Side-chain changes in a minibinder against a Demequina protein

A histidine, its ring suited to both packing and hydrogen bonding, stands out from the largely helical site we are looking at. It belongs to our target, a protein-tyrosine-phosphatase-like N-terminal domain-containing protein from Demequina.

Here is the target sequence, which may be a single domain: MTLAPANGYDREAHPEHVERALVDAIDHLAEHFPEFERDEVARVVRHSYASLSRRAHVHQHLVTLAEHSAWQHLHDLRALEARAAKG

And here is the starting design, an 82-residue minibinder: SPNMLKLTAKMKKLIEKIQKKLAKGESVKSPEIKKKVKEIKERLKEFNKLLERYIKEGASEQLIDFLEDLQKSFKDFINDVS

Every structure and outcome that follows is computed, and none has been measured.

That histidine is the target's His47, and the binder's third helix lies against it. The first helix meets target Glu40, Arg43 and Val44, the second meets target Leu80, and all three reach target Leu77. Each variant is made from the best design so far, the incumbent, and compared with it.

1. We begin with Pro2 to Asn and Ala9 to Lys. Pro2, in the binder's opening loop, has no steady target contact, while Ala9 grazes target Glu40 and Arg43. Computed binding goes down, and the starting design stays. The variant cannot be placed reliably on the target, and we cannot apportion the loss between the changes.

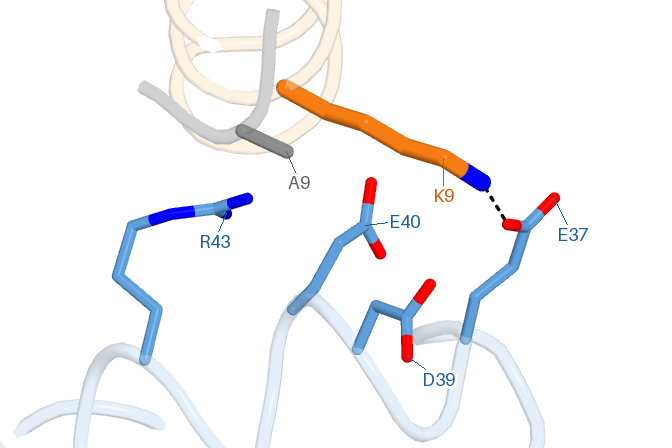
Ala9 to Lys, with the old side chain gray, the new one orange, and target Glu37, Asp39, Glu40 and Arg43 blue. Only one of the repeated predictions is pictured each time, with dashes for its possible hydrogen bonds; the description keeps to bonds found in a majority of the models.

2. Next comes Pro2 to Arg alone, replacing that same uncontacted proline. This is expected to reduce affinity and is set aside. No dependable pose emerges. Contacts do not explain the loss, though proline's rigid ring may help shape the start of the first helix.

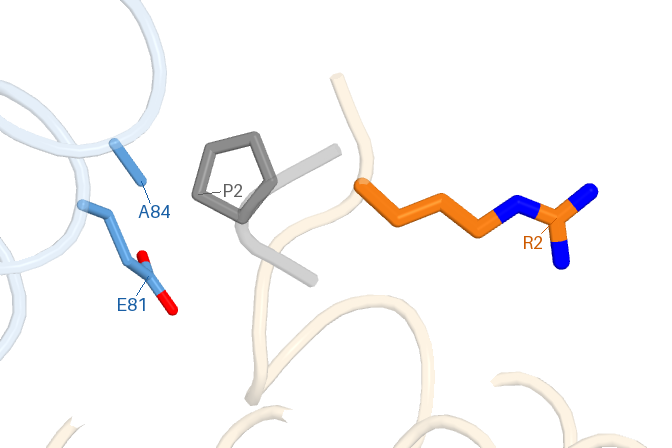
Pro2 to Arg, with target Glu81 and Ala84.

3. On the second helix, Glu57 to Met replaces a residue that only brushes target Leu80 and Arg83. The change is predicted to stabilize the complex, giving a new incumbent. Methionine rests against target Leu80, Arg83 and Ala84, with a backbone hydrogen bond to Arg83, and its flexible nonpolar chain probably suits that surface better than a carboxylate. Elsewhere, binder Arg53 gains a hydrogen bond to target Ala84's backbone, and binder Asp69 a salt bridge with target Arg54.

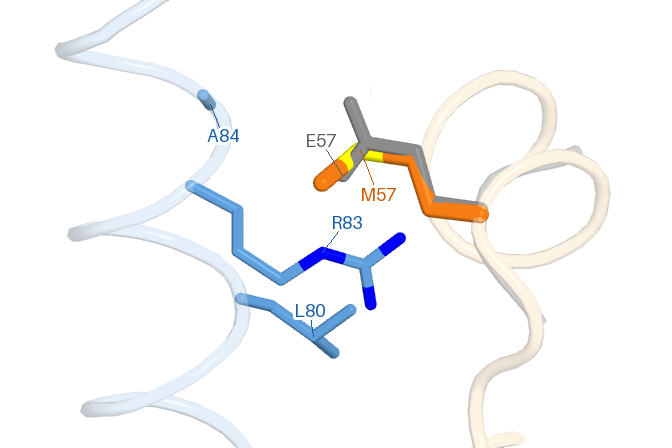
Glu57 to Met, with target Leu80, Arg83 and Ala84.

4. Now take Leu5 to Lys, on the first helix, where leucine nestles among target Phe36, Glu40, Val44 and Leu77. Computed binding goes down sharply, so leucine stays. There is no trustworthy pose, plausibly because burying a charge among mostly nonpolar neighbours is costly.

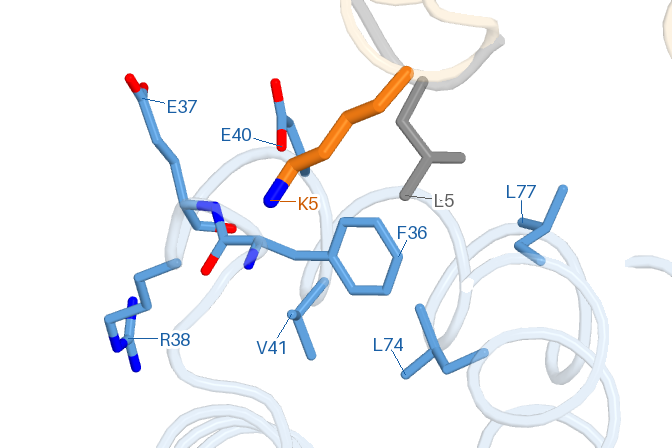
Leu5 to Lys, laid onto the incumbent's pose, with target residues including Phe36, Glu40 and Leu77.

5. Phe66 to Lys replaces a third-helix ring that lies against target Val44, His47 and His73. We expect this to reduce affinity greatly, and the incumbent stands. The binder finds no convincing placement, perhaps because a charged chain cannot supply the ring's broad nonpolar face.

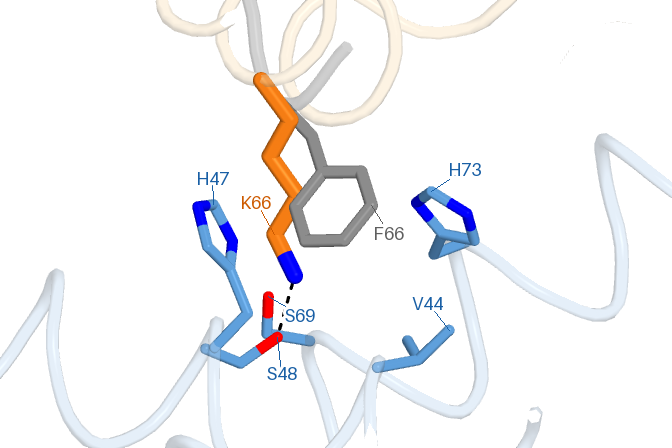
Phe66 to Lys, with target residues including Val44, His47 and His73.

6. One turn along, Leu70 to Ala shortens a side chain that leans on target His47. The change is predicted to destabilize the complex and is dropped. Alanine makes no lasting contact, probably for lack of reach. Binder Asp69 now touches target His47 but loses its salt bridge, and binder Ser60 loses its hydrogen bond to target Asp76.

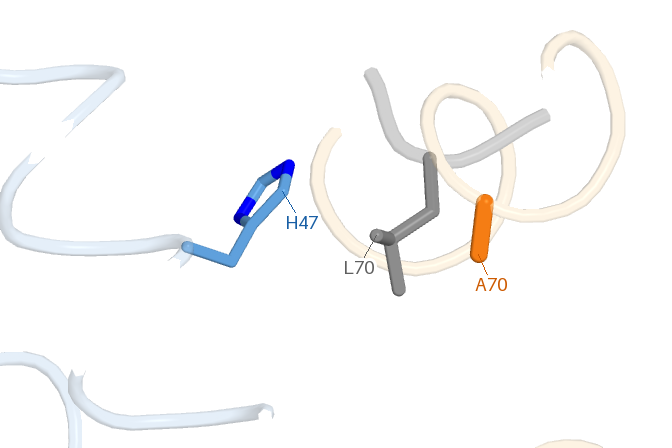
Leu70 to Ala, with target His47.

7. Consider Tyr54 to Ile together with Met57 to Glu. The tyrosine covers target Leu77 and Leu80 and hydrogen-bonds to Glu81, while the methionine meets target Leu80, Arg83 and Ala84. Computed binding goes down steeply, and neither change is kept. No reliable pose remains. Undoing the methionine's gain likely contributes, but the tyrosine's share is not isolated.

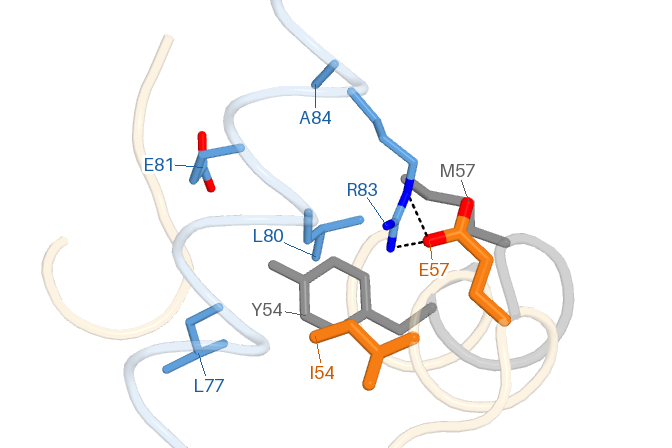
Tyr54 to Ile and Met57 to Glu, with target Leu77, Leu80, Glu81, Arg83 and Ala84.

8. Back on the third helix, we have Leu70 to Tyr and Ser73 to Glu. The leucine touches target His47, and the serine has no regular partner. Together they are expected to enhance affinity, and both carry forward. Tyrosine keeps the His47 contact and hydrogen-bonds to target Arg43's backbone, while glutamate just reaches His47. Longer reach may help at either position.

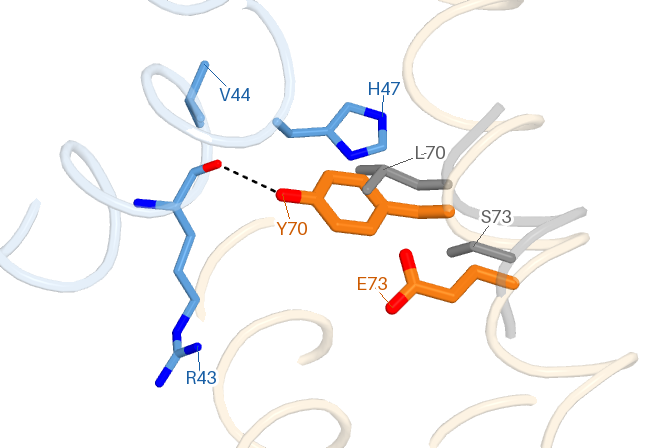
Leu70 to Tyr and Ser73 to Glu, with target Arg43, Val44 and His47.

9. Phe66 to His puts a different ring where phenylalanine meets target Val44, His47 and His73. It is predicted to destabilize the complex severely, so phenylalanine remains. The pose is uncertain, and histidine may be too small and polar for this patch.

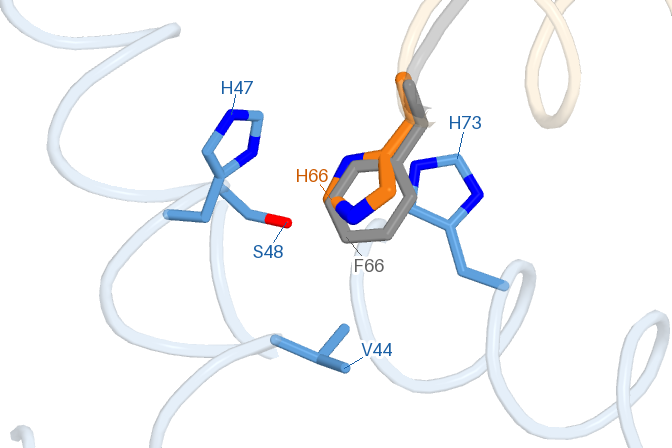
Phe66 to His, with target Val44, His47, Ser48 and His73.

10. With Phe66 to Ala, a methyl group replaces the ring facing those same target residues. Computed binding goes far down, leaving the incumbent in place. Again there is no dependable pose. Since alanine adds no charge, lost nonpolar packing is the likeliest common thread at this position.

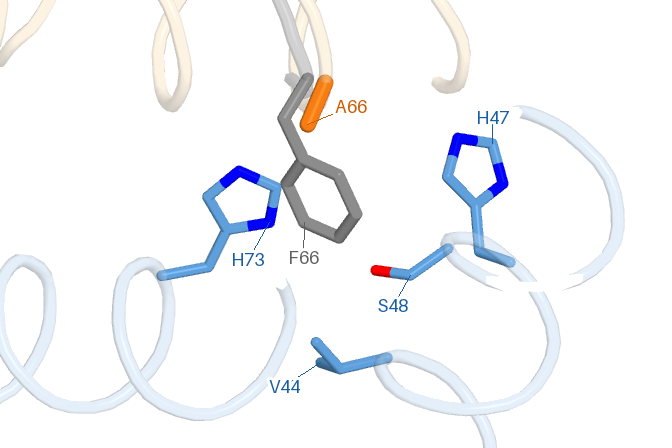
Phe66 to Ala, with target Val44, His47, Ser48 and His73.

11. Lys12 to Asp reverses the charge of a first-helix residue lying against target Arg43. Computed binding goes up, and this variant takes over. Aspartate keeps the contact and adds a salt bridge, so attraction presumably replaces repulsion. Meanwhile, binder Glu73 gains a hydrogen bond to target His47, and binder Tyr70 loses its bond to the target backbone.

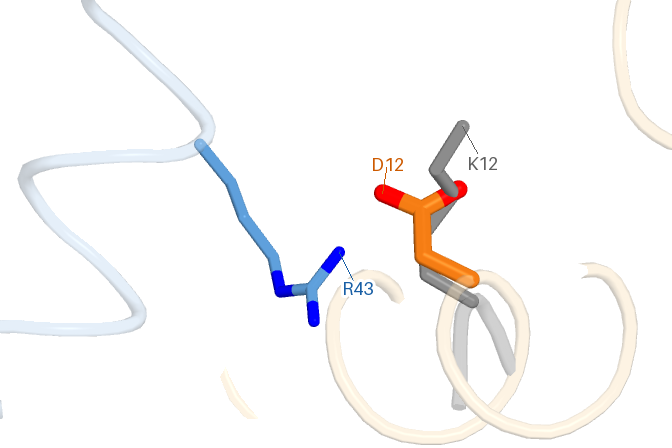
Lys12 to Asp, with target Arg43.

12. In the opening loop, Asn3 to Gly removes a side chain that skims target Glu81. The change is expected to enhance affinity and is kept. Glycine's contact is just as faint, though binder Tyr54 now also presses against Glu81. Added backbone freedom might help, but the contacts offer little explanation.

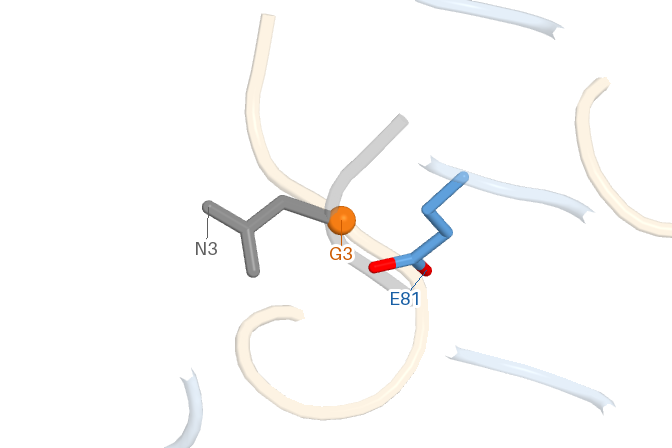
Asn3 to Gly, with target Glu81.

13. Now pair Asp12 to Tyr with Tyr54 to His. The aspartate forms a salt bridge with target Arg43, and Tyr54 engages target Leu77, Leu80 and Glu81. The pair is predicted to destabilize the complex, and the incumbent holds. Tyr12 touches Arg43 without a salt bridge, while His54 keeps Leu80 and Glu81 but gives up Leu77. Either loss could matter, as could the lost links from binder Glu16 to target Arg43 and binder Ser60 to target Asp76.

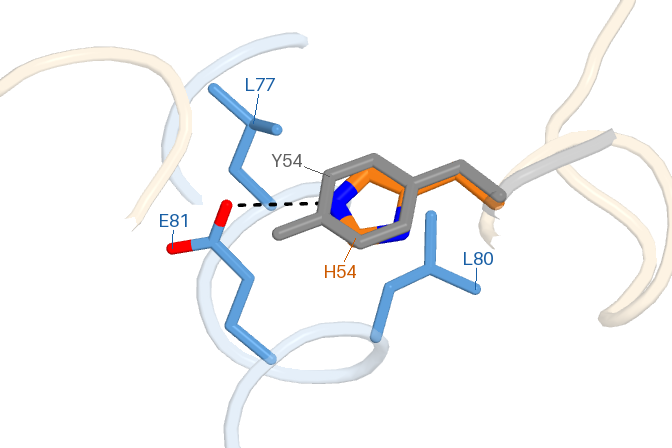
Tyr54 to His, with target Leu77, Leu80 and Glu81.

14. Here we combine Val28 to Pro, in a loop with no steady target contact, and Tyr54 to Ile, where the ring meets target Leu77, Leu80 and Glu81. This is expected to reduce affinity substantially, so both are discarded. Isoleucine retains only Leu80. Binder Met4, Glu16 and Ser60 also lose contacts, although binder Tyr70 regains its hydrogen bond. The missing ring is a plausible cause, but proline could also strain the fold.

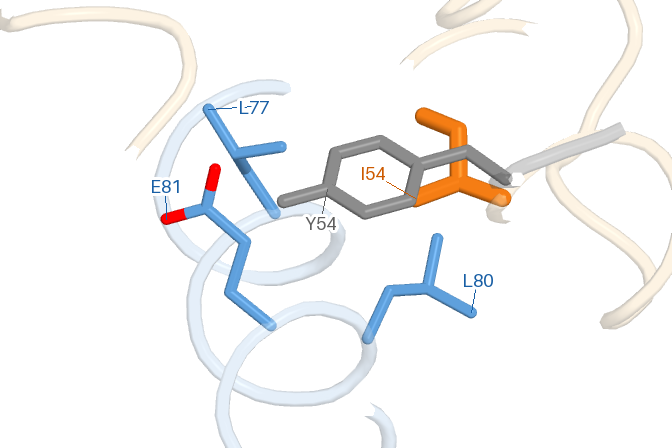
Tyr54 to Ile, with target Leu77, Leu80 and Glu81.

15. Arg53 to Val comes with Tyr70 to Asp. The arginine touches target Ala84 and hydrogen-bonds to its backbone, and the tyrosine rests on target His47. Computed binding goes up, and both changes join the incumbent. Valine has no steady partner, but aspartate forms a salt bridge with target Arg43 and a hydrogen bond to His47, and binder Thr8 now meets Arg43. These gains may outweigh losing the salt bridges of binder Lys13 and Glu16 and the hydrogen bond of binder Tyr54, though neither change is tested alone.

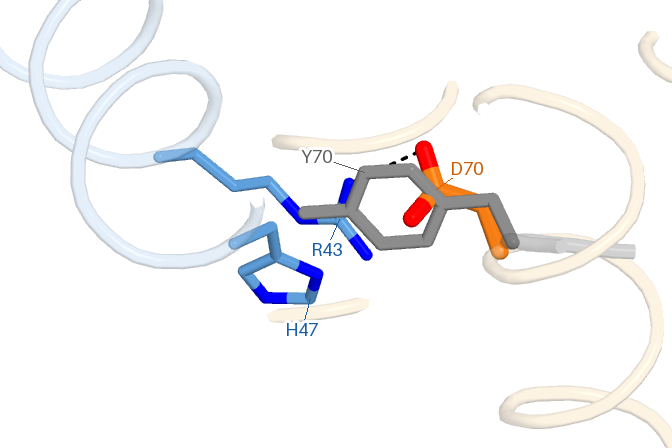
Tyr70 to Asp, with target Arg43 and His47.

16. Gly3 to Ser adds a small polar side chain where glycine grazes target Glu81. Computed binding is essentially unchanged, and glycine stays. Serine's contact is equally light, and binder Met4 loses a backbone hydrogen bond to Glu81, which apparently matters little.

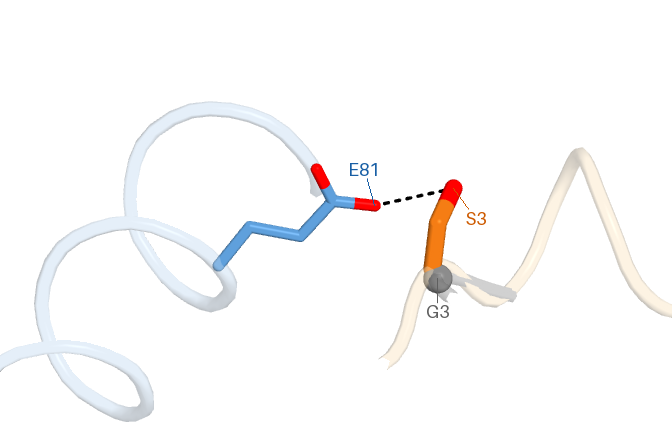
Gly3 to Ser, with target Glu81.

The best design overall is variant 15, which has a confidently modelled interface and is predicted to bind far better than the start. It carries Asn3 to Gly, Lys12 to Asp, Arg53 to Val, Glu57 to Met, Leu70 to Asp and Ser73 to Glu.

Here is its sequence: SPGMLKLTAKMDKLIEKIQKKLAKGESVKSPEIKKKVKEIKERLKEFNKLLEVYIKMGASEQLIDFLEDDQKEFKDFINDVS

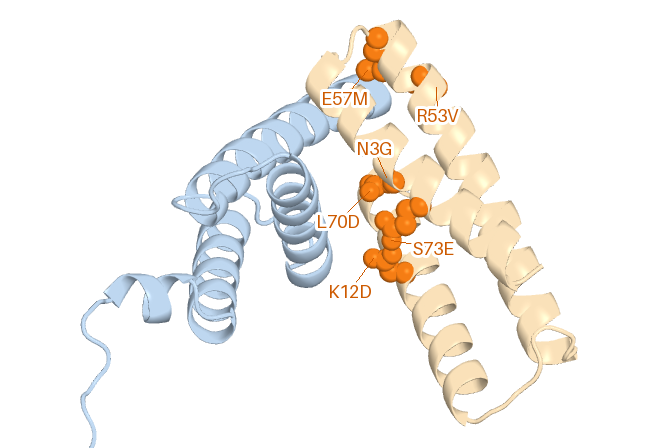
The whole final complex, with the target pale blue, the binder pale orange, and side chains that differ from the start as orange spheres.

So what does this target want? The predictions favor a nonpolar centre, with binder Leu5 against target Phe36, Val44 and Leu77, and binder Phe66 against target Val44, His47 and His73. Around target Leu80 they favor methionine at binder position 57 and probably tyrosine at 54, which is only ever varied alongside another change. Near target Arg43 they favor acidic side chains, most clearly binder Asp12, with Asp70 and Glu73 supported only by paired changes. In the binder's opening loop, they prefer proline at position 2 and a small residue at 3. They argue against lysine in the nonpolar centre, a smaller or more polar residue at 66, a positive charge at 12, and a side chain at 70 too short to reach target His47.